# Refining an antibody against non-histone chromosomal protein 6

The target is non-histone chromosomal protein 6 from leotiomyceta: MPKEAKAKKAPKGRTEKKKKDPNAPKRGLSAYMFFANEQRENVREENPGITFGQVGKVLGERWKALNDKQRTPYEAKAAQDKKRYEDEKASYNADAEEEESS

The starting binder is an antibody Fv: VH: EVQLVQSGAEVKKPGESLKISCKGSGYSFTNYSTGWVRQMPGKGLEWMGFIYAGEGETNYAPSFQGQVTISADKSISTAYLQWSSLKASDTAMYYCARKGRRGSVNGYDSWGQGTLVTVSS VL: DIQMTQSPSSLSASVGDRVTITCRASQSIFKNLAWYQQKPGKAPKLLIYAASRLLSGVPSRFSGSGSGTDFTLTISSLQPEDFATYYCQQSYLYPYTFGQGTKVEIK

The predicted pose of the binder on its target:
């Protein structure tokens, strides 16, 4: 059953209200985001007075300096989170399609 | 009071399975990772891996990947270390310890008492 | 993996001595280093984290310094209860490797 088949587009008002559903799935985090979340407080402690933007620059530089083996755990977390998002999105969209079949 | 209480000493034969436990109390178990550390007789500390029970995340040191399974039951605040087939070289003291998430002490700040595992024919 | 090398492997010292133990990482770990004390038959005990931050309840005679690859644990005046084995551990990147340990013995 194609999820993106050329089903007629719903009226703008109806689809817009569904887009604001607080129960809609949240997008998955990137590998970099998992690394950055883990390391952010360490960078702040190492650099007293560092600004928010400067913290981001340091985290980006450290991410680029990792080799493939060092990135693997974060890539695995990102892949797992992408799978979680895709599964949740499929269920969310299937519920919406079921409502329209009546 | 933060405590990690481990299951008792084990005497096993090669080829047998084993699952040892580490129960945390006095803290939010799901806000900390639980790490496992091996110490072979007369030797130093070896980091084996951890579990973050809040999200089910695990990570293993390469020499332990595929050799053990780290798991948790967050409903009883308990982490586990498990072998499907023990070897004589698995004879060691095994510690669990907790480590905080972001913004916490960056170190293993509370340890279990250890579980001595002896594997001999 | 990040290798952690401690020096010396063992030392003998008298009560009151200043003791220095070093730990070297095979690549920069910035300040992601912890020091542990272990007495025979006991679990390790965290002393210092973030290279230089003393854990609450640890005596002030313990101090840590360093960043990057070279780190030092110092006991300013050795006490009888300080005879133990000391380990460094990096917590920058998995696996979180320990140094091989430094045994501090009474002279």
């Amino acid at each position: 059953m194609p999820k993106e088949a050329k089903a007629k587009k719903a009226p703008k008002g109806r689809t817009e209200k569904k887009k604001k559903d607080p129960n809609a799935p949240k997008r998955g985090l990137s590998a970099y985001m998992f690394f950055a979340n883990e390391q952010r407080e360490n960078v702040r402690e190492e650099n007293p007075g560092i600004t928010f933007g400067q913290v981001g620059k340091v985290l980006g530089e450290r991410w680029k300096a990792l080799n493939d083996k060092q990135r693997t755990p974060y890539e695995a977390k990102a892949a797992q989170d992408k799978k979680r998002y895709e599964d949740e999105k499929a269920s969310y969209n299937a519920d919406a399609e079921e409502e329209e079949s009546s | 009071e933060v405590q990690l209480v481990q299951s008792g000493a084990e005497v096993k034969k090669p080829g047998e399975s084993l699952k040892i436990s580490c129960k945390g109390s006095g803290y939010s178990f799901t806000n900390y990772s639980t790490g496992w550390v091996r110490q072979m007789p007369g030797k130093g500390l070896e980091w084996m891996g951890f579990i973050y029970a809040g999200e089910g995340e695990t990570n293993y040191a390469p020499s332990f990947q595929g050799q053990v399974t780290i798991s948790a039951d967050k409903s009883i605040s308990t982490a586990y270390l498990q072998w499907s087939s023990l070897k004589a070289s698995d004879t060691a003291m095994y510690y669990c310890a907790r480590k905080g998430r972001r913004g916490s002490v960056n170190g293993y700040d509370s340890w279990g008492q250890g579980t001595l595992v002896t594997v001999s024919s | 993996d990040i290798q952690m090398t401690q020096s010396p492997s063992s030392l003998s010292a008298s009560v009151g001595d200043r003791v220095t133990i070093t730990c070297r990482a095979s690549q920069s770990i910035f300040k992601n280093l912890a020091w542990y004390q272990q007495k025979p038959g006991k679990a390790p005990k965290l002393l210092i984290y973030a290279a230089s931050r003393l854990l609450s309840g640890v005596p002030s005679r313990f101090s840590g310094s360093g960043s990057g690859t070279d780190f030092t644990l110092t006991i300013s005046s050795l006490q009888p209860e300080d005879f133990a084995t000391y380990y460094c551990q990096q917590s920058y990147l998995y696996p979180y490797t320990f140094g091989q340990g430094t045994k501090v013995e009474i002279k």

The site is largely helical. It combines acidic residues (E38, E41, E46), basic ones (R62, K69, K77), polar amides (Q39, N42, Q70) and the nonpolar L66 and P73. Numbering runs sequentially along each chain, without an antibody numbering scheme.

Every structure and every effect on binding described here comes from computation, not experiment. Each round is compared with the reference, the best design so far, which begins as the starting binder.

## Round 1: heavy-chain R101P

Q: Heavy-chain R101, in CDR-H3, has no steady contact with the target. Does R101P weaken binding?

A: Yes, predicted binding is far weaker. The variant cannot be placed reliably on the target, and the reference stands. Proline removes a positive charge and restricts the backbone, but no lost contact explains the result.

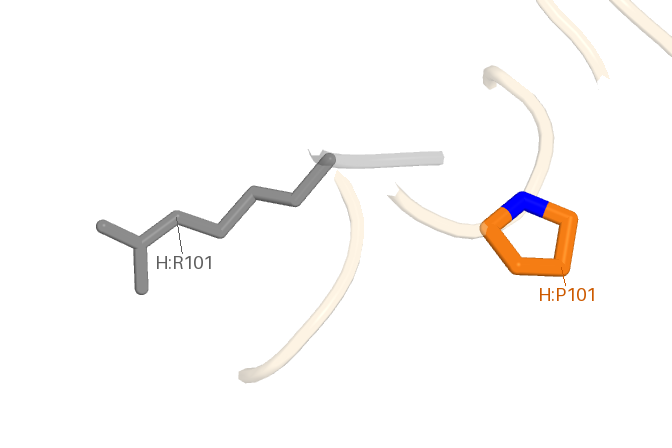
Heavy-chain R101P is overlaid on the earlier pose, with the old side chain gray and the new one orange; target residues, blue in these close-ups, are too distant to appear. In every panel, a dashed line is a polar contact in that particular model; the text counts only contacts that most of the models share.

## Round 2: light-chain F30M

Q: Light-chain F30, in CDR-L1, rests against target R62. Does F30M strengthen binding to the target?

A: No, modelled binding gets much weaker, with no dependable pose, so the mutation is dropped. A flat aromatic ring can lie along an arginine side chain, and flexible methionine may be a poor substitute for that surface.

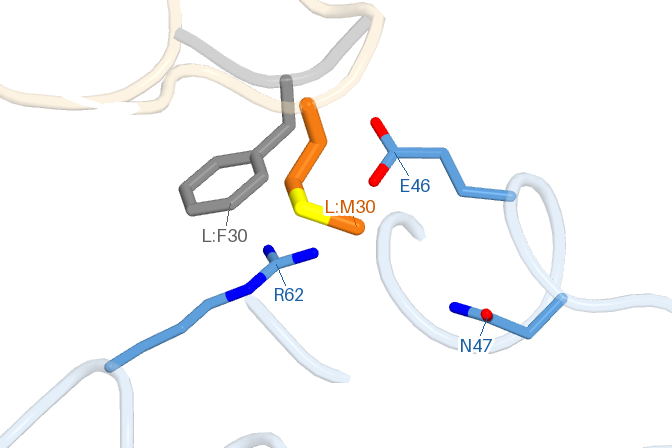
Light-chain F30M is shown with target E46, N47 and R62.

## Round 3: heavy-chain E57W + R102H, light-chain F30D + N32Y

Q: Heavy-chain E57 (CDR-H2) forms a salt bridge with target K77, and heavy-chain R102 (CDR-H3) leans on target E41. Light-chain F30 meets target R62, while light-chain N32 (CDR-L1) hydrogen-bonds to target N42. If we introduced these four mutations, should we expect the binder to improve?

A: No, expect a decline. The variant's position is uncertain and the reference is kept. Losing the charge pair, the aromatic contact or the hydrogen bond could each matter, and this round cannot separate them.

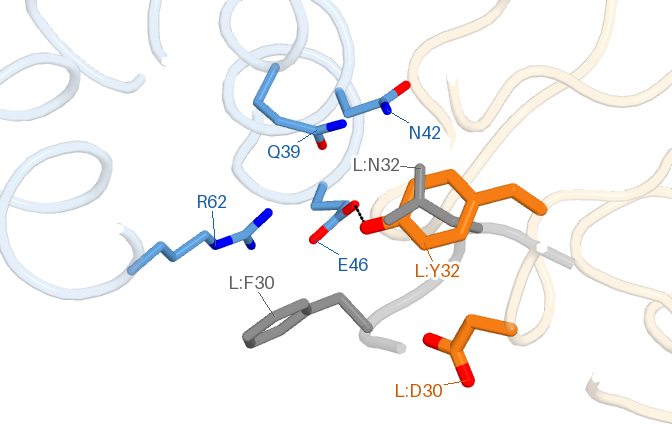
Light-chain N32Y and F30D are shown with target Q39, N42, E46 and R62.

## Round 4: heavy-chain N59T + R102P, light-chain F30W + Y92F

Q: Heavy-chain N59 (CDR-H2) grazes target P73, and heavy-chain R102 contacts target E41. Light-chain F30 lies on target R62, and light-chain Y92 (CDR-L3) meets target Q39 through packing and a backbone hydrogen bond. If you tried this set, what outcome would you anticipate?

A: A large predicted decline, with no trustworthy placement, so the set is discarded. Tryptophan keeps light-chain position 30 aromatic but may be too bulky, although no single mutation can be blamed.

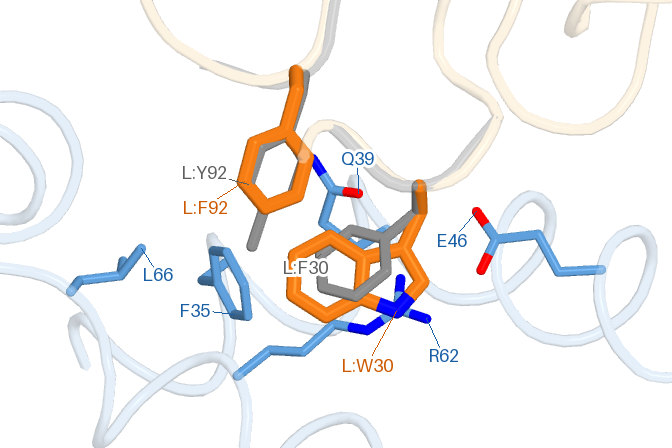
Light-chain Y92F and F30W are overlaid on the earlier pose near target F35, Q39, E46, R62 and L66.

## Round 5: heavy-chain E57F + R102H, light-chain Y92V + Y94F

Q: Heavy-chain E57 and R102 contact target K77 and E41, respectively, and light-chain Y92 contacts target Q39. Light-chain Y94 (CDR-L3) hydrogen-bonds to target E38 and touches target P73. Is this variant a weaker or stronger partner for the target?

A: Much weaker, the prediction suggests. No convincing pose emerges, and nothing is carried forward. The phenylalanines can supply neither the salt bridge to target K77 nor the side-chain hydrogen bond to target E38, which may contribute.

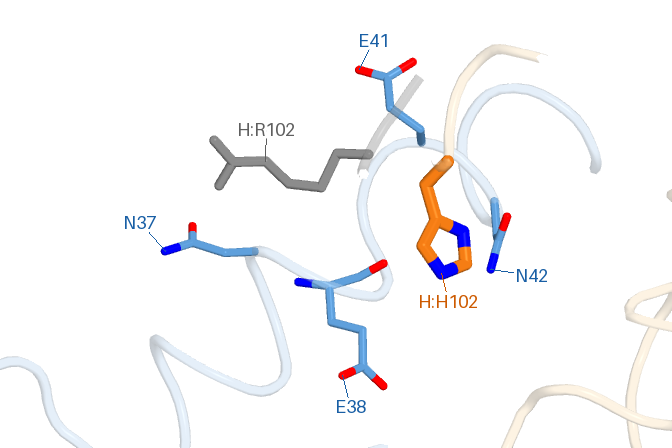
Heavy-chain R102H is overlaid on the earlier pose near target N37, E38, E41 and N42.

## Round 6: light-chain F30Q

Q: Light-chain F30 sets its ring against target R62. Does F30Q weaken binding?

A: Yes, computed binding falls sharply, the pose is unresolved, and phenylalanine stays. Both polar glutamine and nonpolar methionine fare badly as single mutations, suggesting that the ring's shape matters beyond its hydrophobicity.

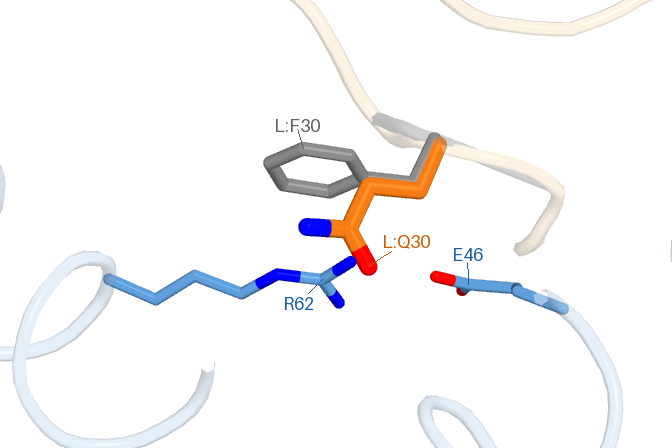
Light-chain F30Q is overlaid on the earlier pose near target E46 and R62.

## Round 7: heavy-chain E57Y

Q: Heavy-chain E57 packs against target K77 and pairs with its charge. Does E57Y strengthen binding?

A: No, predicted binding gets far weaker, with no reliable placement, and glutamate stays. Tyrosine is larger and uncharged, so the likely cost is the salt bridge. That reading also fits the declines in rounds 3 and 5, which put other aromatic residues here.

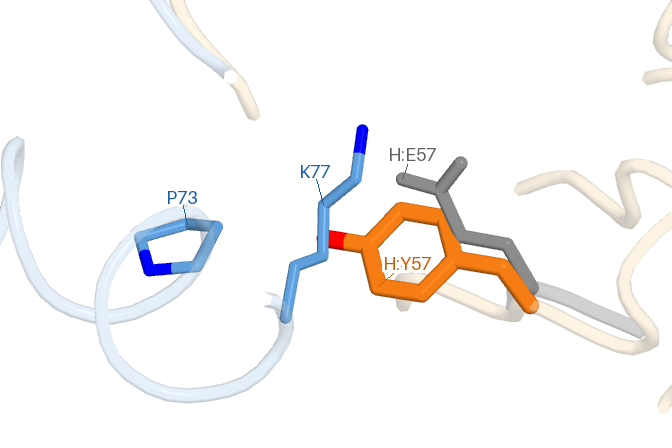
Heavy-chain E57Y is overlaid on the earlier pose near target P73 and K77.

## Round 8: light-chain Y94K

Q: Light-chain Y94 hydrogen-bonds to target E38 and lies against target P73. If we introduced Y94K, should we expect the binder to improve?

A: Yes, improvement is expected, and this variant becomes the reference. Light-chain K94 forms a salt bridge with target E38. A flexible, positively charged side chain probably suits that carboxylate better than a neutral hydroxyl does.

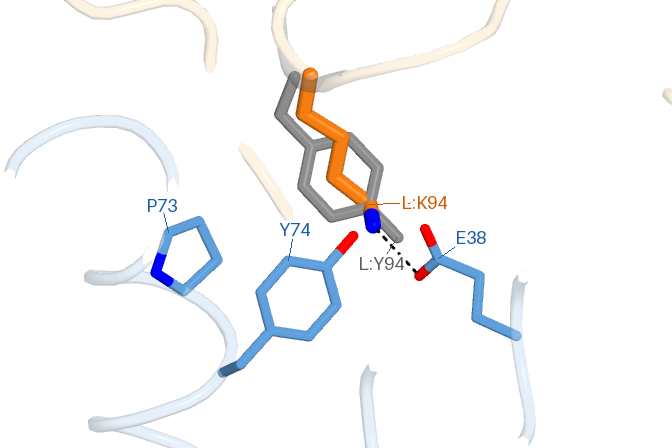
Light-chain Y94K is shown with target E38, P73 and Y74.

## Round 9: heavy-chain S33Y + R102K

Q: Heavy-chain S33, in CDR-H1, makes no lasting target contact, while heavy-chain R102 rests on target E41. If you tried S33Y + R102K, what would you anticipate?

A: Essentially no change in predicted binding, so the reference holds. Heavy-chain Y33 finds no steady partner, and heavy-chain K102 only brushes target E41. The arginine's packing there seems to contribute little.

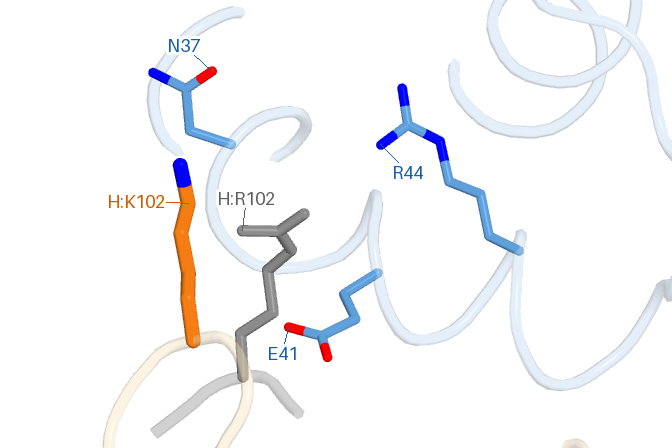
Heavy-chain R102K is shown with target N37, E41 and R44.

## Round 10: heavy-chain N59K, light-chain N32Q + Y92G + L93I

Q: Heavy-chain N59 skims target P73. In the current reference, light-chain N32 hydrogen-bonds to target N42 and E46, light-chain Y92 meets target Q39, and light-chain L93 (CDR-L3) nestles against target L66 and Q70. Is this variant a weaker or stronger partner?

A: Far weaker, by prediction. Its pose cannot be established and it is set aside. Glycine removes a packing ring and may loosen CDR-L3, while isoleucine reshapes the neighboring contact, but the individual effects are unknown.

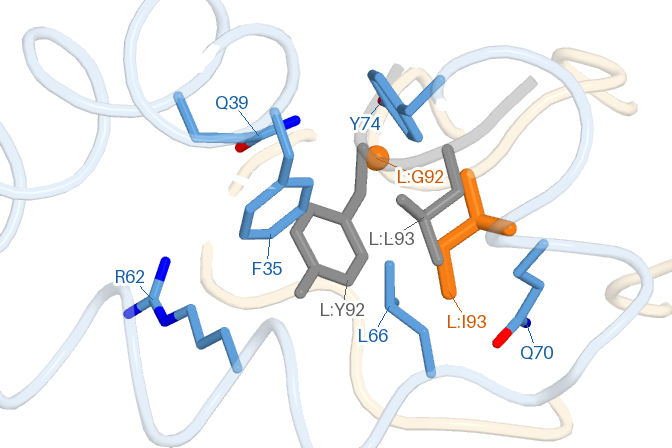
Light-chain L93I and Y92G are overlaid on the earlier pose near target F35, Q39, R62, L66, Q70 and Y74.

## Round 11: heavy-chain R101P + R102P

Q: Heavy-chain R101 has no steady target partner, and heavy-chain R102 packs against target E41. Does R101P + R102P weaken binding?

A: No, it strengthens modelled binding, and both prolines enter the reference. Heavy-chain P102 lies against target E38, while heavy-chain P101 makes no regular contact. Adjacent prolines may hold CDR-H3 in a useful shape.

Both mutations appeared in unfavorable variants earlier, R101P alone and R102P in a set. They now sit together and alongside light-chain K94, so their effect seems to depend on context.

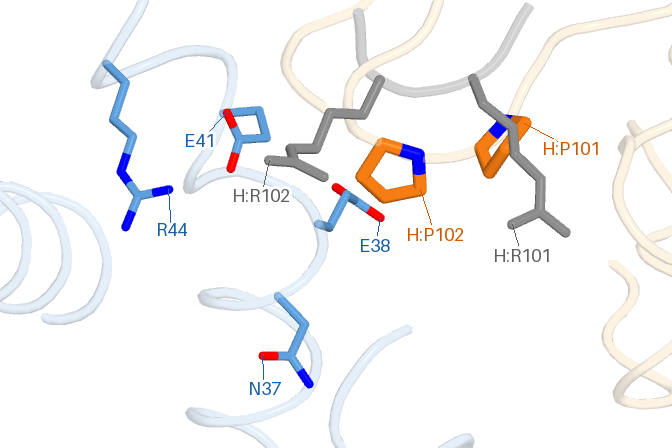
Heavy-chain R102P and R101P are shown with target N37, E38, E41 and R44.

## Round 12: heavy-chain T58I + G107K, light-chain N32T + Y49R

Q: Light-chain N32 hydrogen-bonds to target N42. Heavy-chain T58 (CDR-H2), heavy-chain G107 (CDR-H3) and the light-chain framework residue Y49 have no steady target contacts. Does this set strengthen binding?

A: Yes, it strengthens predicted binding, and all four mutations are carried forward. Light-chain R49 packs against target E45 and forms a salt bridge with it. Light-chain T32 hydrogen-bonds to target E46, including through the backbone. Heavy-chain I58 and K107 make no steady contact.

The surroundings adjust too. Heavy-chain V105 and light-chain A50 now touch target E45, and light-chain K31 gains a backbone hydrogen bond to target E46. Packing is lost between heavy-chain E57 and target K77, heavy-chain P102 and target E38, and light-chain K94 and target P73. Better engagement of the acidic E45 and E46 pair plausibly outweighs those losses, though the credit belongs to the whole set.

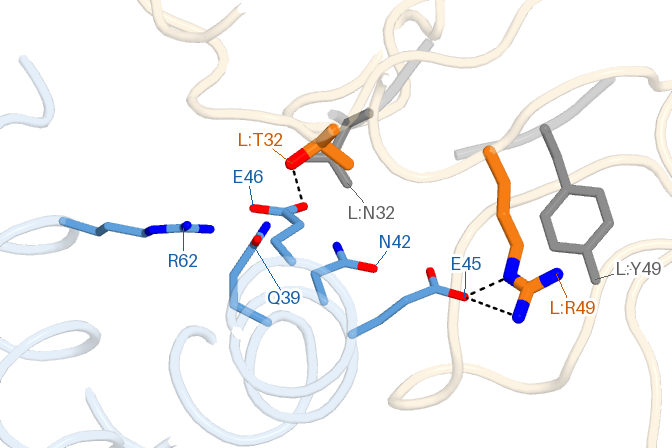
Light-chain N32T and Y49R are shown with target Q39, N42, E45, E46 and R62.

## Round 13: heavy-chain D109A, light-chain Y92F

Q: Heavy-chain D109, in CDR-H3, has no consistent target contact. Light-chain Y92 packs against target Q39 and makes a backbone hydrogen bond to it. If we introduced both mutations, should we expect improvement?

A: No, expect no meaningful change, and the reference stays. Light-chain F92 keeps both interactions and also reaches target L66. Heavy-chain A109 finds no partner, while heavy-chain K107 gains a salt bridge with target E45. The added contacts bring no evident net benefit.

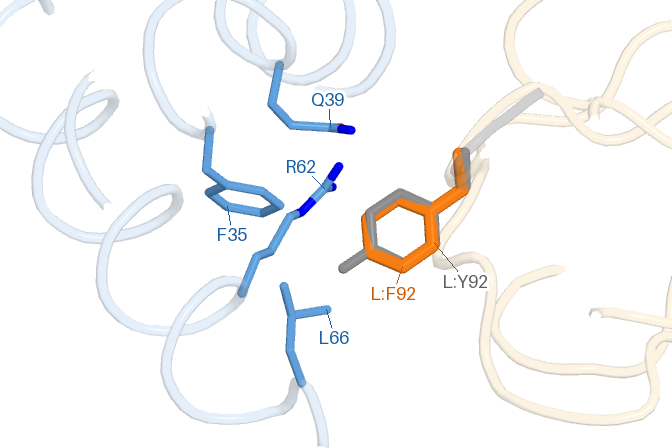
Light-chain Y92F is shown with target F35, Q39, R62 and L66.

## Round 14: light-chain T32S

Q: Light-chain T32 hydrogen-bonds to target E46, partly through the backbone. If you tried T32S, what would you anticipate?

A: Essentially no computed change, so threonine is retained. Serine preserves the bonds to target E46, suggesting that the methyl group is dispensable. Heavy-chain P102 regains its packing on target E38 and light-chain S91 adds a backbone hydrogen bond to target N42, while heavy-chain V105 stops packing against target E45.

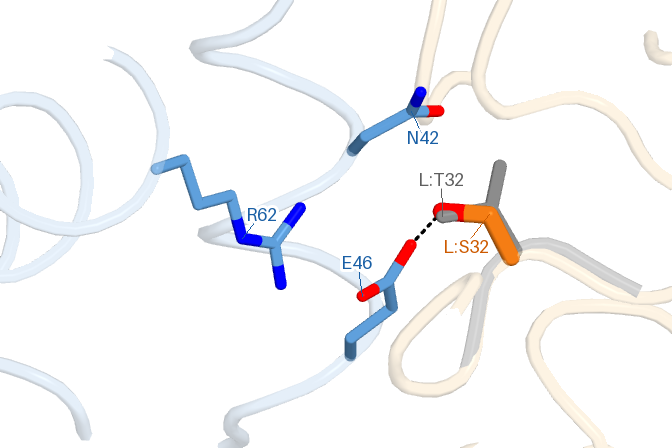
Light-chain T32S is shown with target N42, E46 and R62.

## Round 15: light-chain Y92F

Q: Light-chain Y92 meets target Q39 through packing and a backbone hydrogen bond. Is the Y92F variant a weaker or stronger partner?

A: Apparently neither, according to the prediction, and tyrosine stays. Light-chain F92 keeps the backbone bond and packs against target F35, Q39 and L66. The hydroxyl appears unnecessary, which makes Y92F an unlikely cause of the decline in round 4.

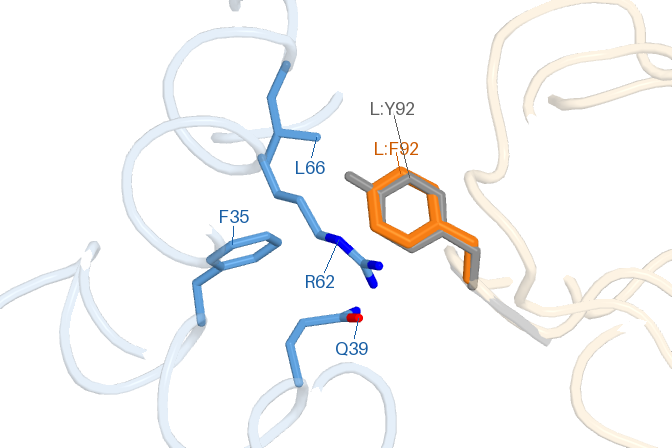
Light-chain Y92F is shown beside target F35, Q39, R62 and L66.

## Round 16: heavy-chain S104K

Q: Heavy-chain S104, in CDR-H3, lightly touches target E41 and N42. Does S104K weaken binding?

A: No, predicted binding looks unaffected, and the reference is unchanged. Heavy-chain K104 only grazes target E41, while heavy-chain V105 and light-chain R53 lose their packing against target E45. Mere proximity of a positive charge to an acidic patch seems insufficient.

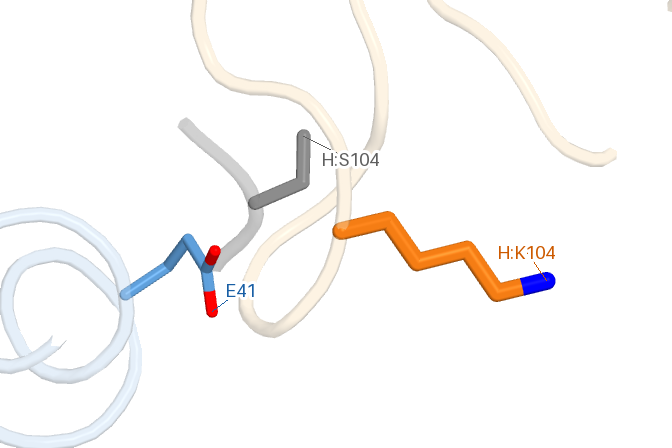
Heavy-chain S104K is shown with target E41.

## The resulting design

The best design overall is the reference from round 12: VH: EVQLVQSGAEVKKPGESLKISCKGSGYSFTNYSTGWVRQMPGKGLEWMGFIYAGEGEINYAPSFQGQVTISADKSISTAYLQWSSLKASDTAMYYCARKGPPGSVNKYDSWGQGTLVTVSS VL: DIQMTQSPSSLSASVGDRVTITCRASQSIFKTLAWYQQKPGKAPKLLIRAASRLLSGVPSRFSGSGSGTDFTLTISSLQPEDFATYYCQQSYLKPYTFGQGTKVEIK

It carries heavy-chain T58I + R101P + R102P + G107K and light-chain N32T + Y49R + Y94K. Its interface is confidently modelled, and its predicted binding is far better than that of the starting binder.

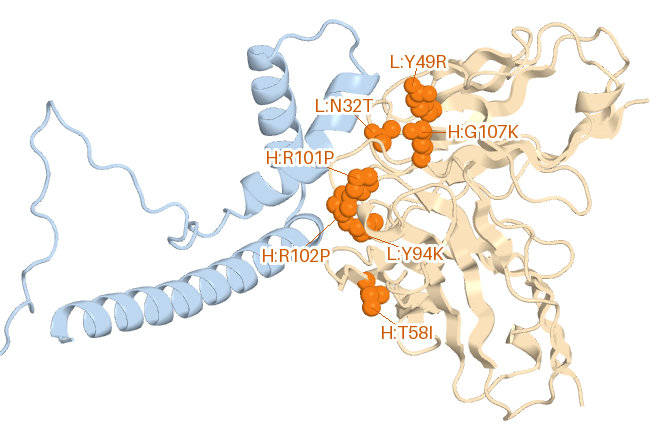
The final complex has the target in pale blue, the binder in pale orange and the side chains that differ from the start as orange spheres.

## What this target wants from a binder

The predictions favor opposite charges placed where they can pair directly: light-chain K94 with target E38, light-chain R49 with target E45, and heavy-chain E57 with target K77. Light-chain K94 also lies near target K77, a possible source of repulsion.

Around target E45 and E46, they favor close packing and hydrogen bonds. Heavy-chain V105 and light-chain A50 and R53 surround target E45, while light-chain K31 and a small hydroxyl residue at light-chain position 32, threonine or serine, engage target E46.

The light chain carries most of the remaining interface. The preferred design keeps F30 against target R62 and an aromatic ring at position 92 against target Q39. Light-chain L93 packs against target L66 and Q70, and light-chain Q27 hydrogen-bonds to target Q70. In CDR-H3, the prolines at heavy-chain positions 101 and 102 are supported only as a pair, with light-chain K94 present.

The predictions argue against replacing light-chain F30 or putting an aromatic residue at heavy-chain position 57. Shrinking light-chain position 92 is also suspect, though it is tested only in combinations. An added charge that finds no partner, as at heavy-chain position 104, offers no expected gain.